Side-chain substitutions in a nanobody modelled against a Mortierellaceae EF-hand protein

Covering nonpolar side chains without burying their charged neighbours unpaired was the problem posed by this site, where leucines and valines lay among glutamates and lysines. The target was an EF-hand domain-containing protein from Mortierellaceae, and the binder was a nanobody. All structures and outcomes were computed rather than measured, with each effect obtained by comparing predicted interfaces.

Target sequence: MASNVTFTDKELKELTEKFTEFDTNKDGRIDVNELDKLVKSLGQSATKEELDFVLKAHDTNSDNGLDLNEFLSLMSSLRKA

Starting nanobody: QVQLVESGGGSVQAGGSLRLSCAASGYSLSYFDVGWFRQAPGKEREGVAALNTGGGRAYYADSVKGRFTVSLDNAKNTVYLQMNSLKPEDTALYYCAAYAFYLDDSGPLRFSSYWGQGTQVTVSA

Backbone model:
Amino acid sequence: MASNVTFTDKELKELTEKFTEFDTNKDGRIDVNELDKLVKSLGQSATKEELDFVLKAHDTNSDNGLDLNEFLSLMSSLRKA
Amino acid sequence: QVQLVESGGGSVQAGGSLRLSCAASGYSLSYFDVGWFRQAPGKEREGVAALNTGGGRAYYADSVKGRFTVSLDNAKNTVYLQMNSLKPEDTALYYCAAYAFYLDDSGPLRFSSYWGQGTQVTVSA
């Protein structure tokens, strides 16, 4: 079935730093507006409607934002073939 | 990069079933979240189903919940949308899309998104 992505300590540290950087209102969550800013900072774009729908697949408690664990579930590592 | 090709669309009577396929090349879909979206004439594109391939969790729009099922076949690098109990309001052009955030050894986070060309579904009353 779907692959499990296992993060190294280094990868986890970087992802945690990104979470903190983009949780600009410091509420422990990344909402769709903050996720949009993250995507744009990476030189990409998606509509807010697309991001909202993808976010909902990871938002296990349906509070319209990702906590750190849900944010990590959204992430992948290309080092896994 | 990643190329997505939808297939399986067609015409069916209300109450019928169709299975859409989204075949990927270039990278394994297991590194991506995959979404199915649809656009009816004169309407904005809307999300239908999303699959978190890492955790196996799926999310469905309320209008299709209980009728549509999204799944991944890793061996074929293909995501399916099983559409049952079809209604005329399901008539639309259906797109698959793949999204990923990734890291590399240098540590920069990256984002990529890819879209298929769409496959038409027409449901007659």

Numbering ran sequentially along each chain, not by an antibody scheme. All substitutions were in the nanobody, and each design was made from and compared with the incumbent, the best design so far.

N52R+L103S scored below the starting nanobody. In CDR2, Arg52 traded asparagine's hydrogen bond with target His58 for one with target Ser73. In CDR3, Leu103 had rested against target Glu11 and Leu15 and formed a backbone hydrogen bond with target Ser76, whereas the small, polar serine only grazed the surface. Either change could have been responsible.

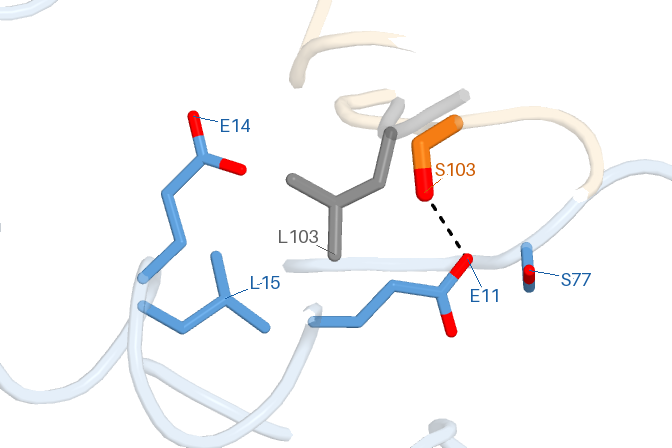
L103S beside target Glu11, Glu14, Leu15 and Ser77, with the old side chain in gray, the new in orange and target residues in blue. The close-ups each come from a single predicted structure, whose polar contacts are dashed; the text follows the consensus of the predictions, so the two can differ.

T53Y+F111V was a poorer predicted binder. Thr53 in CDR2 had made no steady contact, while Phe111 in CDR3 had lain against target Val39 and Gln44. The variant could not be placed with confidence, so its contacts offered no explanation.

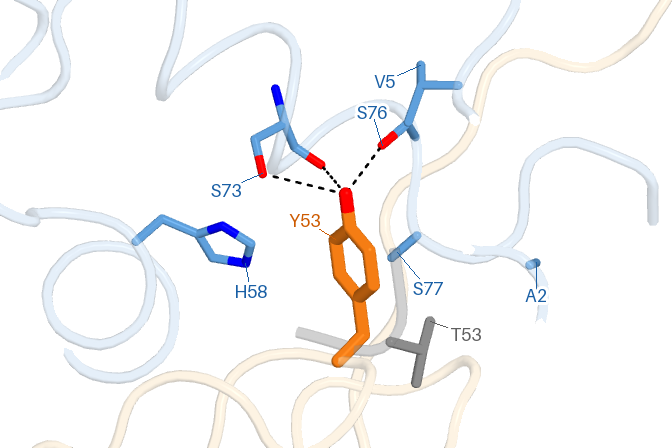
T53Y with target His58, Ser73, Ser76 and Ser77.

With L103N alone, the modelled interface deteriorated. Asparagine lost leucine's packing and its backbone bond to target Ser76, and the binder's Phe101 left target Leu35. Although similar to leucine in size, the polar amide was probably a poor partner for target Leu15.

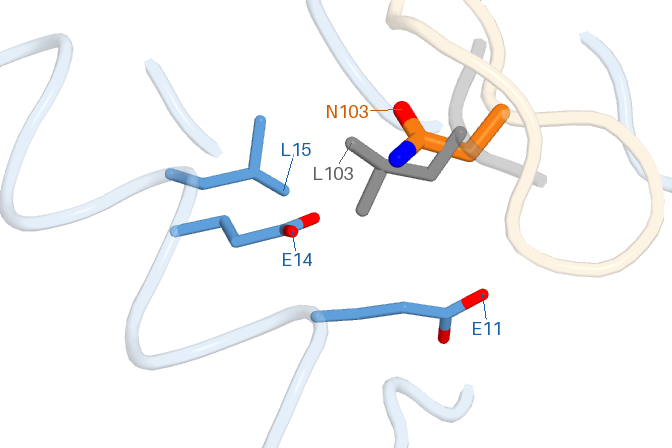
L103N with target Glu11, Glu14 and Leu15.

T53Y+Y59K was less likely to bind, by the model. Tyr53 gained hydrogen bonds to target Ser73 and Ser76, and Lys59, also in CDR2, bonded to target Ser62 and the Asp59 backbone. However, the Tyr59 ring no longer covered target Phe53, Lys56 and Ala57, and the binder's Asn52 lost target His58. The new polar contacts apparently failed to repay these losses.

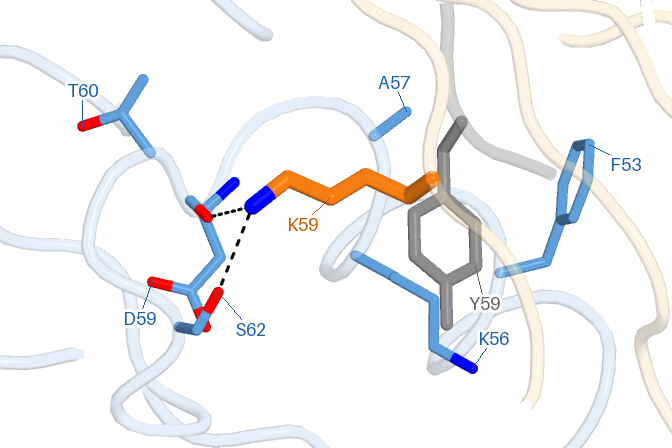
Y59K with target Phe53, Lys56, Ala57, Asp59, Thr60 and Ser62.

D33S+L103V was a better predicted binder and became the incumbent. Ser33 in CDR1 kept a hydrogen bond to target His58, shed the aspartate's charge and packed against target Val54. Val103 retained leucine's contacts, added target Phe7 and Ser77, and made a further backbone hydrogen bond, to target Leu78. Valine's preference for an extended backbone may have helped this pairing, but neither substitution was tested alone.

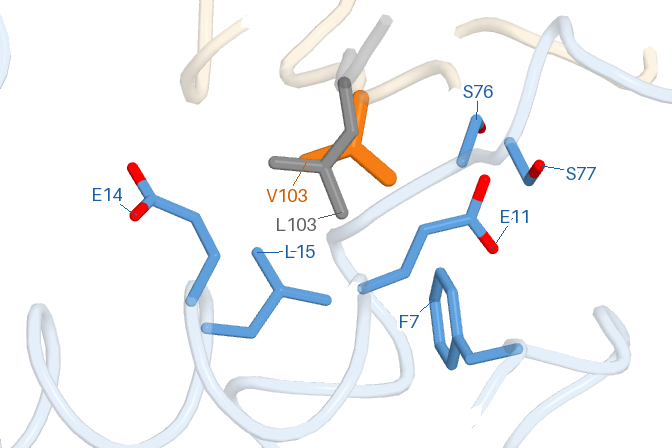
L103V with target Phe7, Glu11, Glu14, Leu15, Ser76 and Ser77.

D105P+F111L scored far below the incumbent. Proline removed the contact of Asp105, in CDR3, with target Arg79. Leu111 met target Leu42 and Leu51 instead of Val39, Gln44 and Ala46, and the binder's Ser33, Gly47 and Tyr99 lost contacts. A constrained loop or the missing aromatic ring may have disturbed the wider fit.

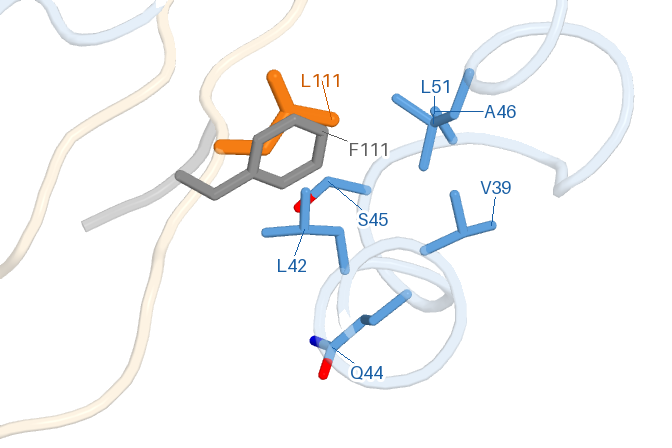
F111L with target Val39, Leu42, Gln44, Ser45, Ala46 and Leu51.

Y31T+R57Y was predicted to destabilize the complex. Thr31 in CDR1 preserved a backbone hydrogen bond to target Ser76 but lay against Arg79 rather than Leu78. Tyr57 in CDR2 kept target Thr60 while losing arginine's contact with Ala57 and its bond to the Asp59 backbone. Both positions gave up interactions, leaving the cause unresolved.

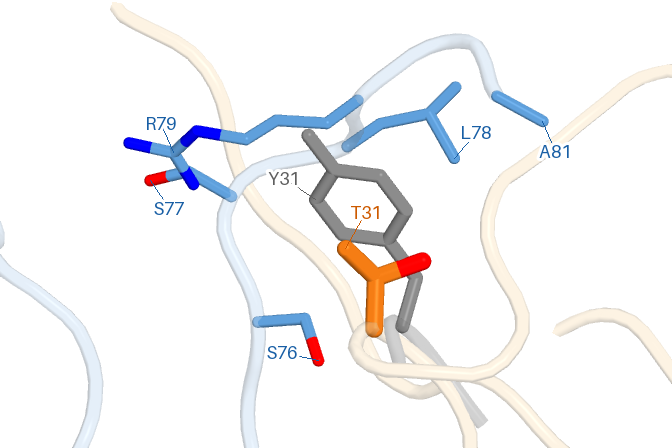
Y31T with target Ser76, Ser77, Leu78, Arg79 and Ala81.

R57N+V103F scored about level with the incumbent and was not retained. Asn57 only brushed target Ala57. Phe103 covered target Phe7, Glu11, Glu14 and Leu15 but lacked valine's backbone bonds. Its larger nonpolar surface may have compensated, or the two substitutions may have offset each other.

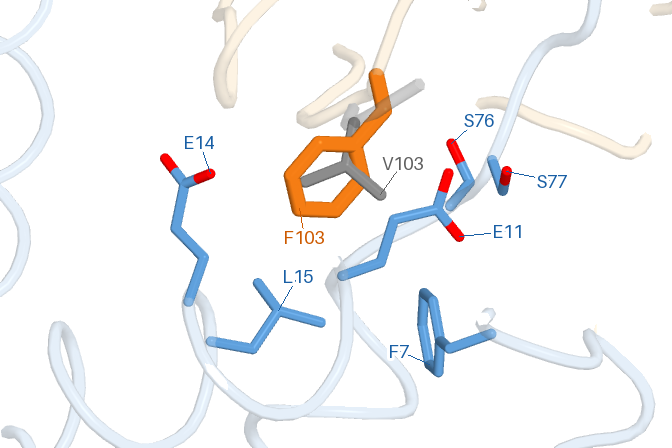
V103F with target Phe7, Glu11, Glu14, Leu15, Ser76 and Ser77.

Y99R+V103I made the modelled interface deteriorate. Arg99 in CDR3 formed a salt bridge with target Glu50 but gave up tyrosine's packing on target Val54. Ile103 touched the same residues as phenylalanine had and likewise lacked the backbone bonds. Since isoleucine also favors an extended backbone, that preference alone could not explain valine's pairing.

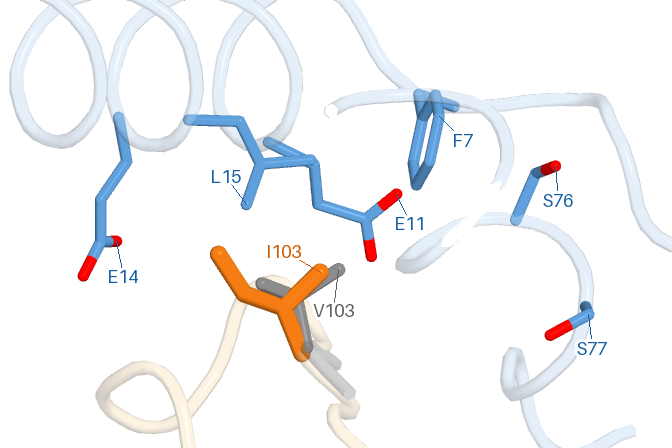
V103I with target Phe7, Glu11, Glu14, Leu15, Ser76 and Ser77.

S113K was predicted to stabilize the complex and was carried forward. Ser113 in CDR3 had made no steady contact, whereas the longer lysine formed a salt bridge with target Glu50 and a hydrogen bond to the target Ser45 backbone. Framework Trp115 also gained a hydrogen bond to that glutamate. Unlike Arg99, this lysine supplied a complementary charge without sacrificing a packing residue, which plausibly explained the gain.

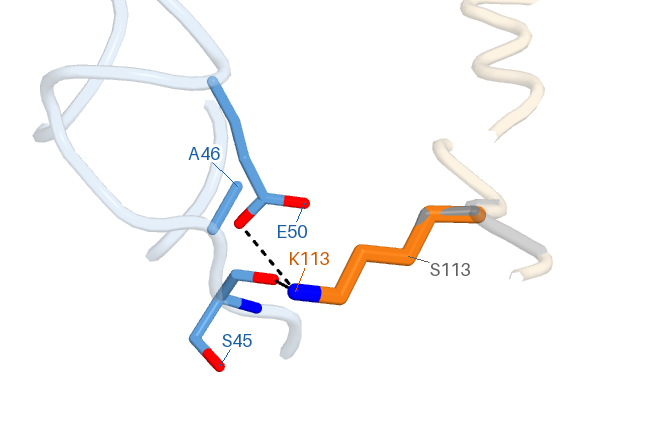
S113K with target Ser45, Ala46 and Glu50.

R57N+A100V scored above the incumbent and replaced it. Arg57 had packed against target Thr60, which asparagine scarcely reached. Val100 in CDR3 lightly touched target Ser76 and Leu78, where alanine had had no steady partner. These faint contacts did not account for the improvement.

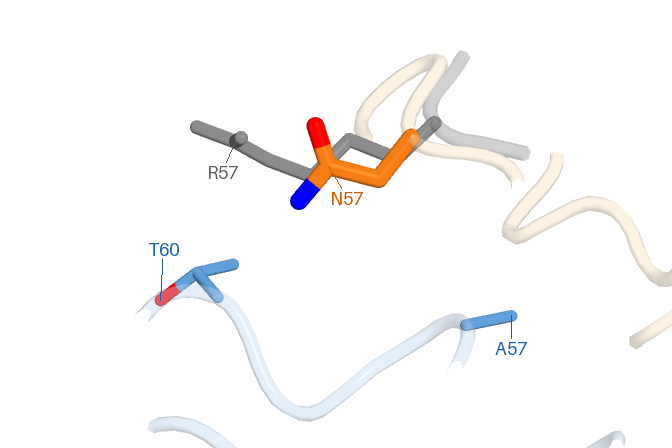
R57N with target Ala57 and Thr60.

Y59F+F111G was a far poorer predicted binder. Phe59 retained tyrosine's packing on target Phe53, Lys56 and Ala57. Gly111, with no side chain, lost target Val39 and only skimmed Leu42 and Gln44, and the binder's Ser33, Gly47 and Ala61 lost contacts too. Removal of the Phe111 ring was therefore the likelier cause.

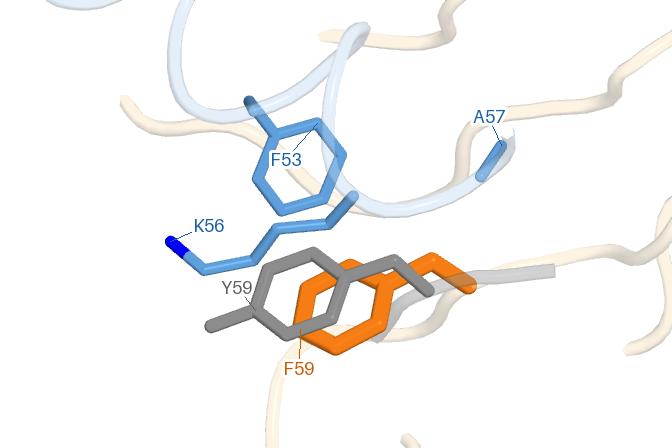
Y59F with target Phe53, Lys56 and Ala57.

Y31D+L109F was much less likely to bind, by the model. Phe109 in CDR3 kept leucine's partners, target Glu14, Leu15, Lys18, Leu38, Leu42 and Met75. Asp31 largely lost tyrosine's contacts with target Ser76 and Leu78, and the binder's Val103 lost its backbone bond to that leucine. A short, charged side chain probably suited this nonpolar contact poorly, although crowding by Phe109 could not be excluded.

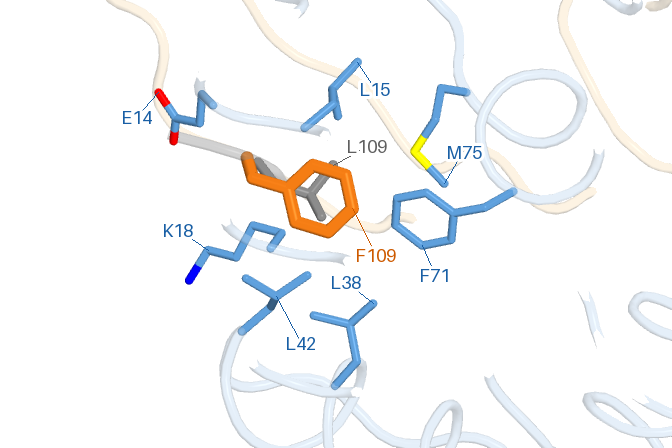
L109F with target Glu14, Leu15, Lys18, Leu38, Leu42, Phe71 and Met75.

L51F+F111P was predicted to destabilize the complex greatly. Binder residue 51, in CDR2, hardly reached target Ala57 before or after. Pro111 lay against target Leu42, Gly43 and Gln44 but lost Val39, and the nanobody shifted on the target. This again suggested that Phe111 helped to seat the binder.

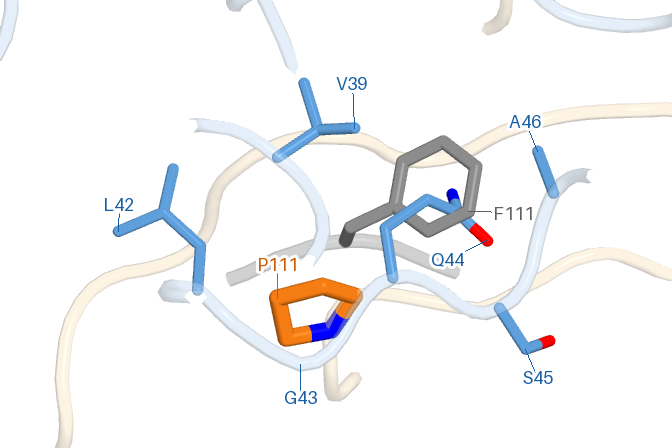
F111P with target Val39, Leu42, Gly43, Gln44, Ser45 and Ala46.

S33I+L51M scored below the incumbent. Met51 remained as marginal to the interface as leucine had been. Ile33 kept target Val54 and reached Leu74, but its side chain could not hydrogen-bond to target His58. That polar bond may have been worth more than the extra packing.

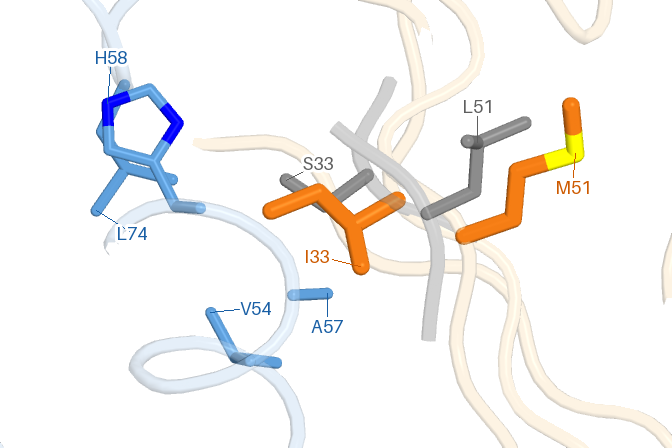
S33I+L51M with target Val54, Ala57, His58 and Leu74.

D105N+L109M gave a poorer predicted binder. Asn105 removed a like-charge approach to target Glu11 and hydrogen-bonded to target Thr8, but lost Arg79. Met109 kept leucine's contacts except for target Leu15. The lost contacts, or methionine's greater flexibility, may have outweighed the electrostatic relief.

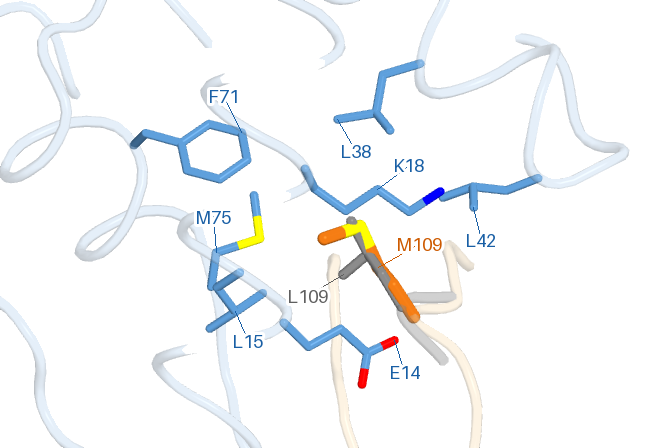
L109M with target Glu14, Leu15, Lys18, Leu38, Leu42, Phe71 and Met75.

The best design overall carried D33S+R57N+A100V+L103V+S113K. It scored far above the starting nanobody, and its interface was predicted with confidence.

Final nanobody: QVQLVESGGGSVQAGGSLRLSCAASGYSLSYFSVGWFRQAPGKEREGVAALNTGGGNAYYADSVKGRFTVSLDNAKNTVYLQMNSLKPEDTALYYCAAYVFYVDDSGPLRFSKYWGQGTQVTVSA

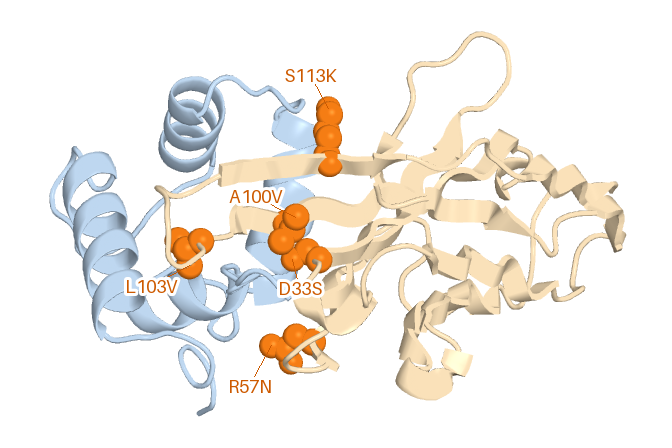
The final complex, with the target in pale blue, the nanobody in pale orange and side chains that differ from the start as orange spheres.

The predictions favored a nonpolar CDR3 core with polar partners at its edges. Binder Phe101, never varied, covered target Leu35, Val39, Leu74 and Met75. Beside it, the preferred residues were Leu109 across target Leu15, Leu38 and Leu42, Phe111 against target Val39 and Gln44, and a nonpolar residue at 103, with valine also pairing with the target backbone at Ser76 and Leu78. Aromatic rings were favored at binder positions 31, 59 and 99, over target Leu78, Phe53 and Val54 respectively. Small polar residues at 33 and 52 suited target His58, and Lys113 suited target Glu50. The predictions disfavored polar residues at 103, every tested replacement of Phe111, and new charges that displaced aromatic packing. Most of these preferences rested on paired substitutions, and only the benefit of S113K and the cost of L103N were isolated.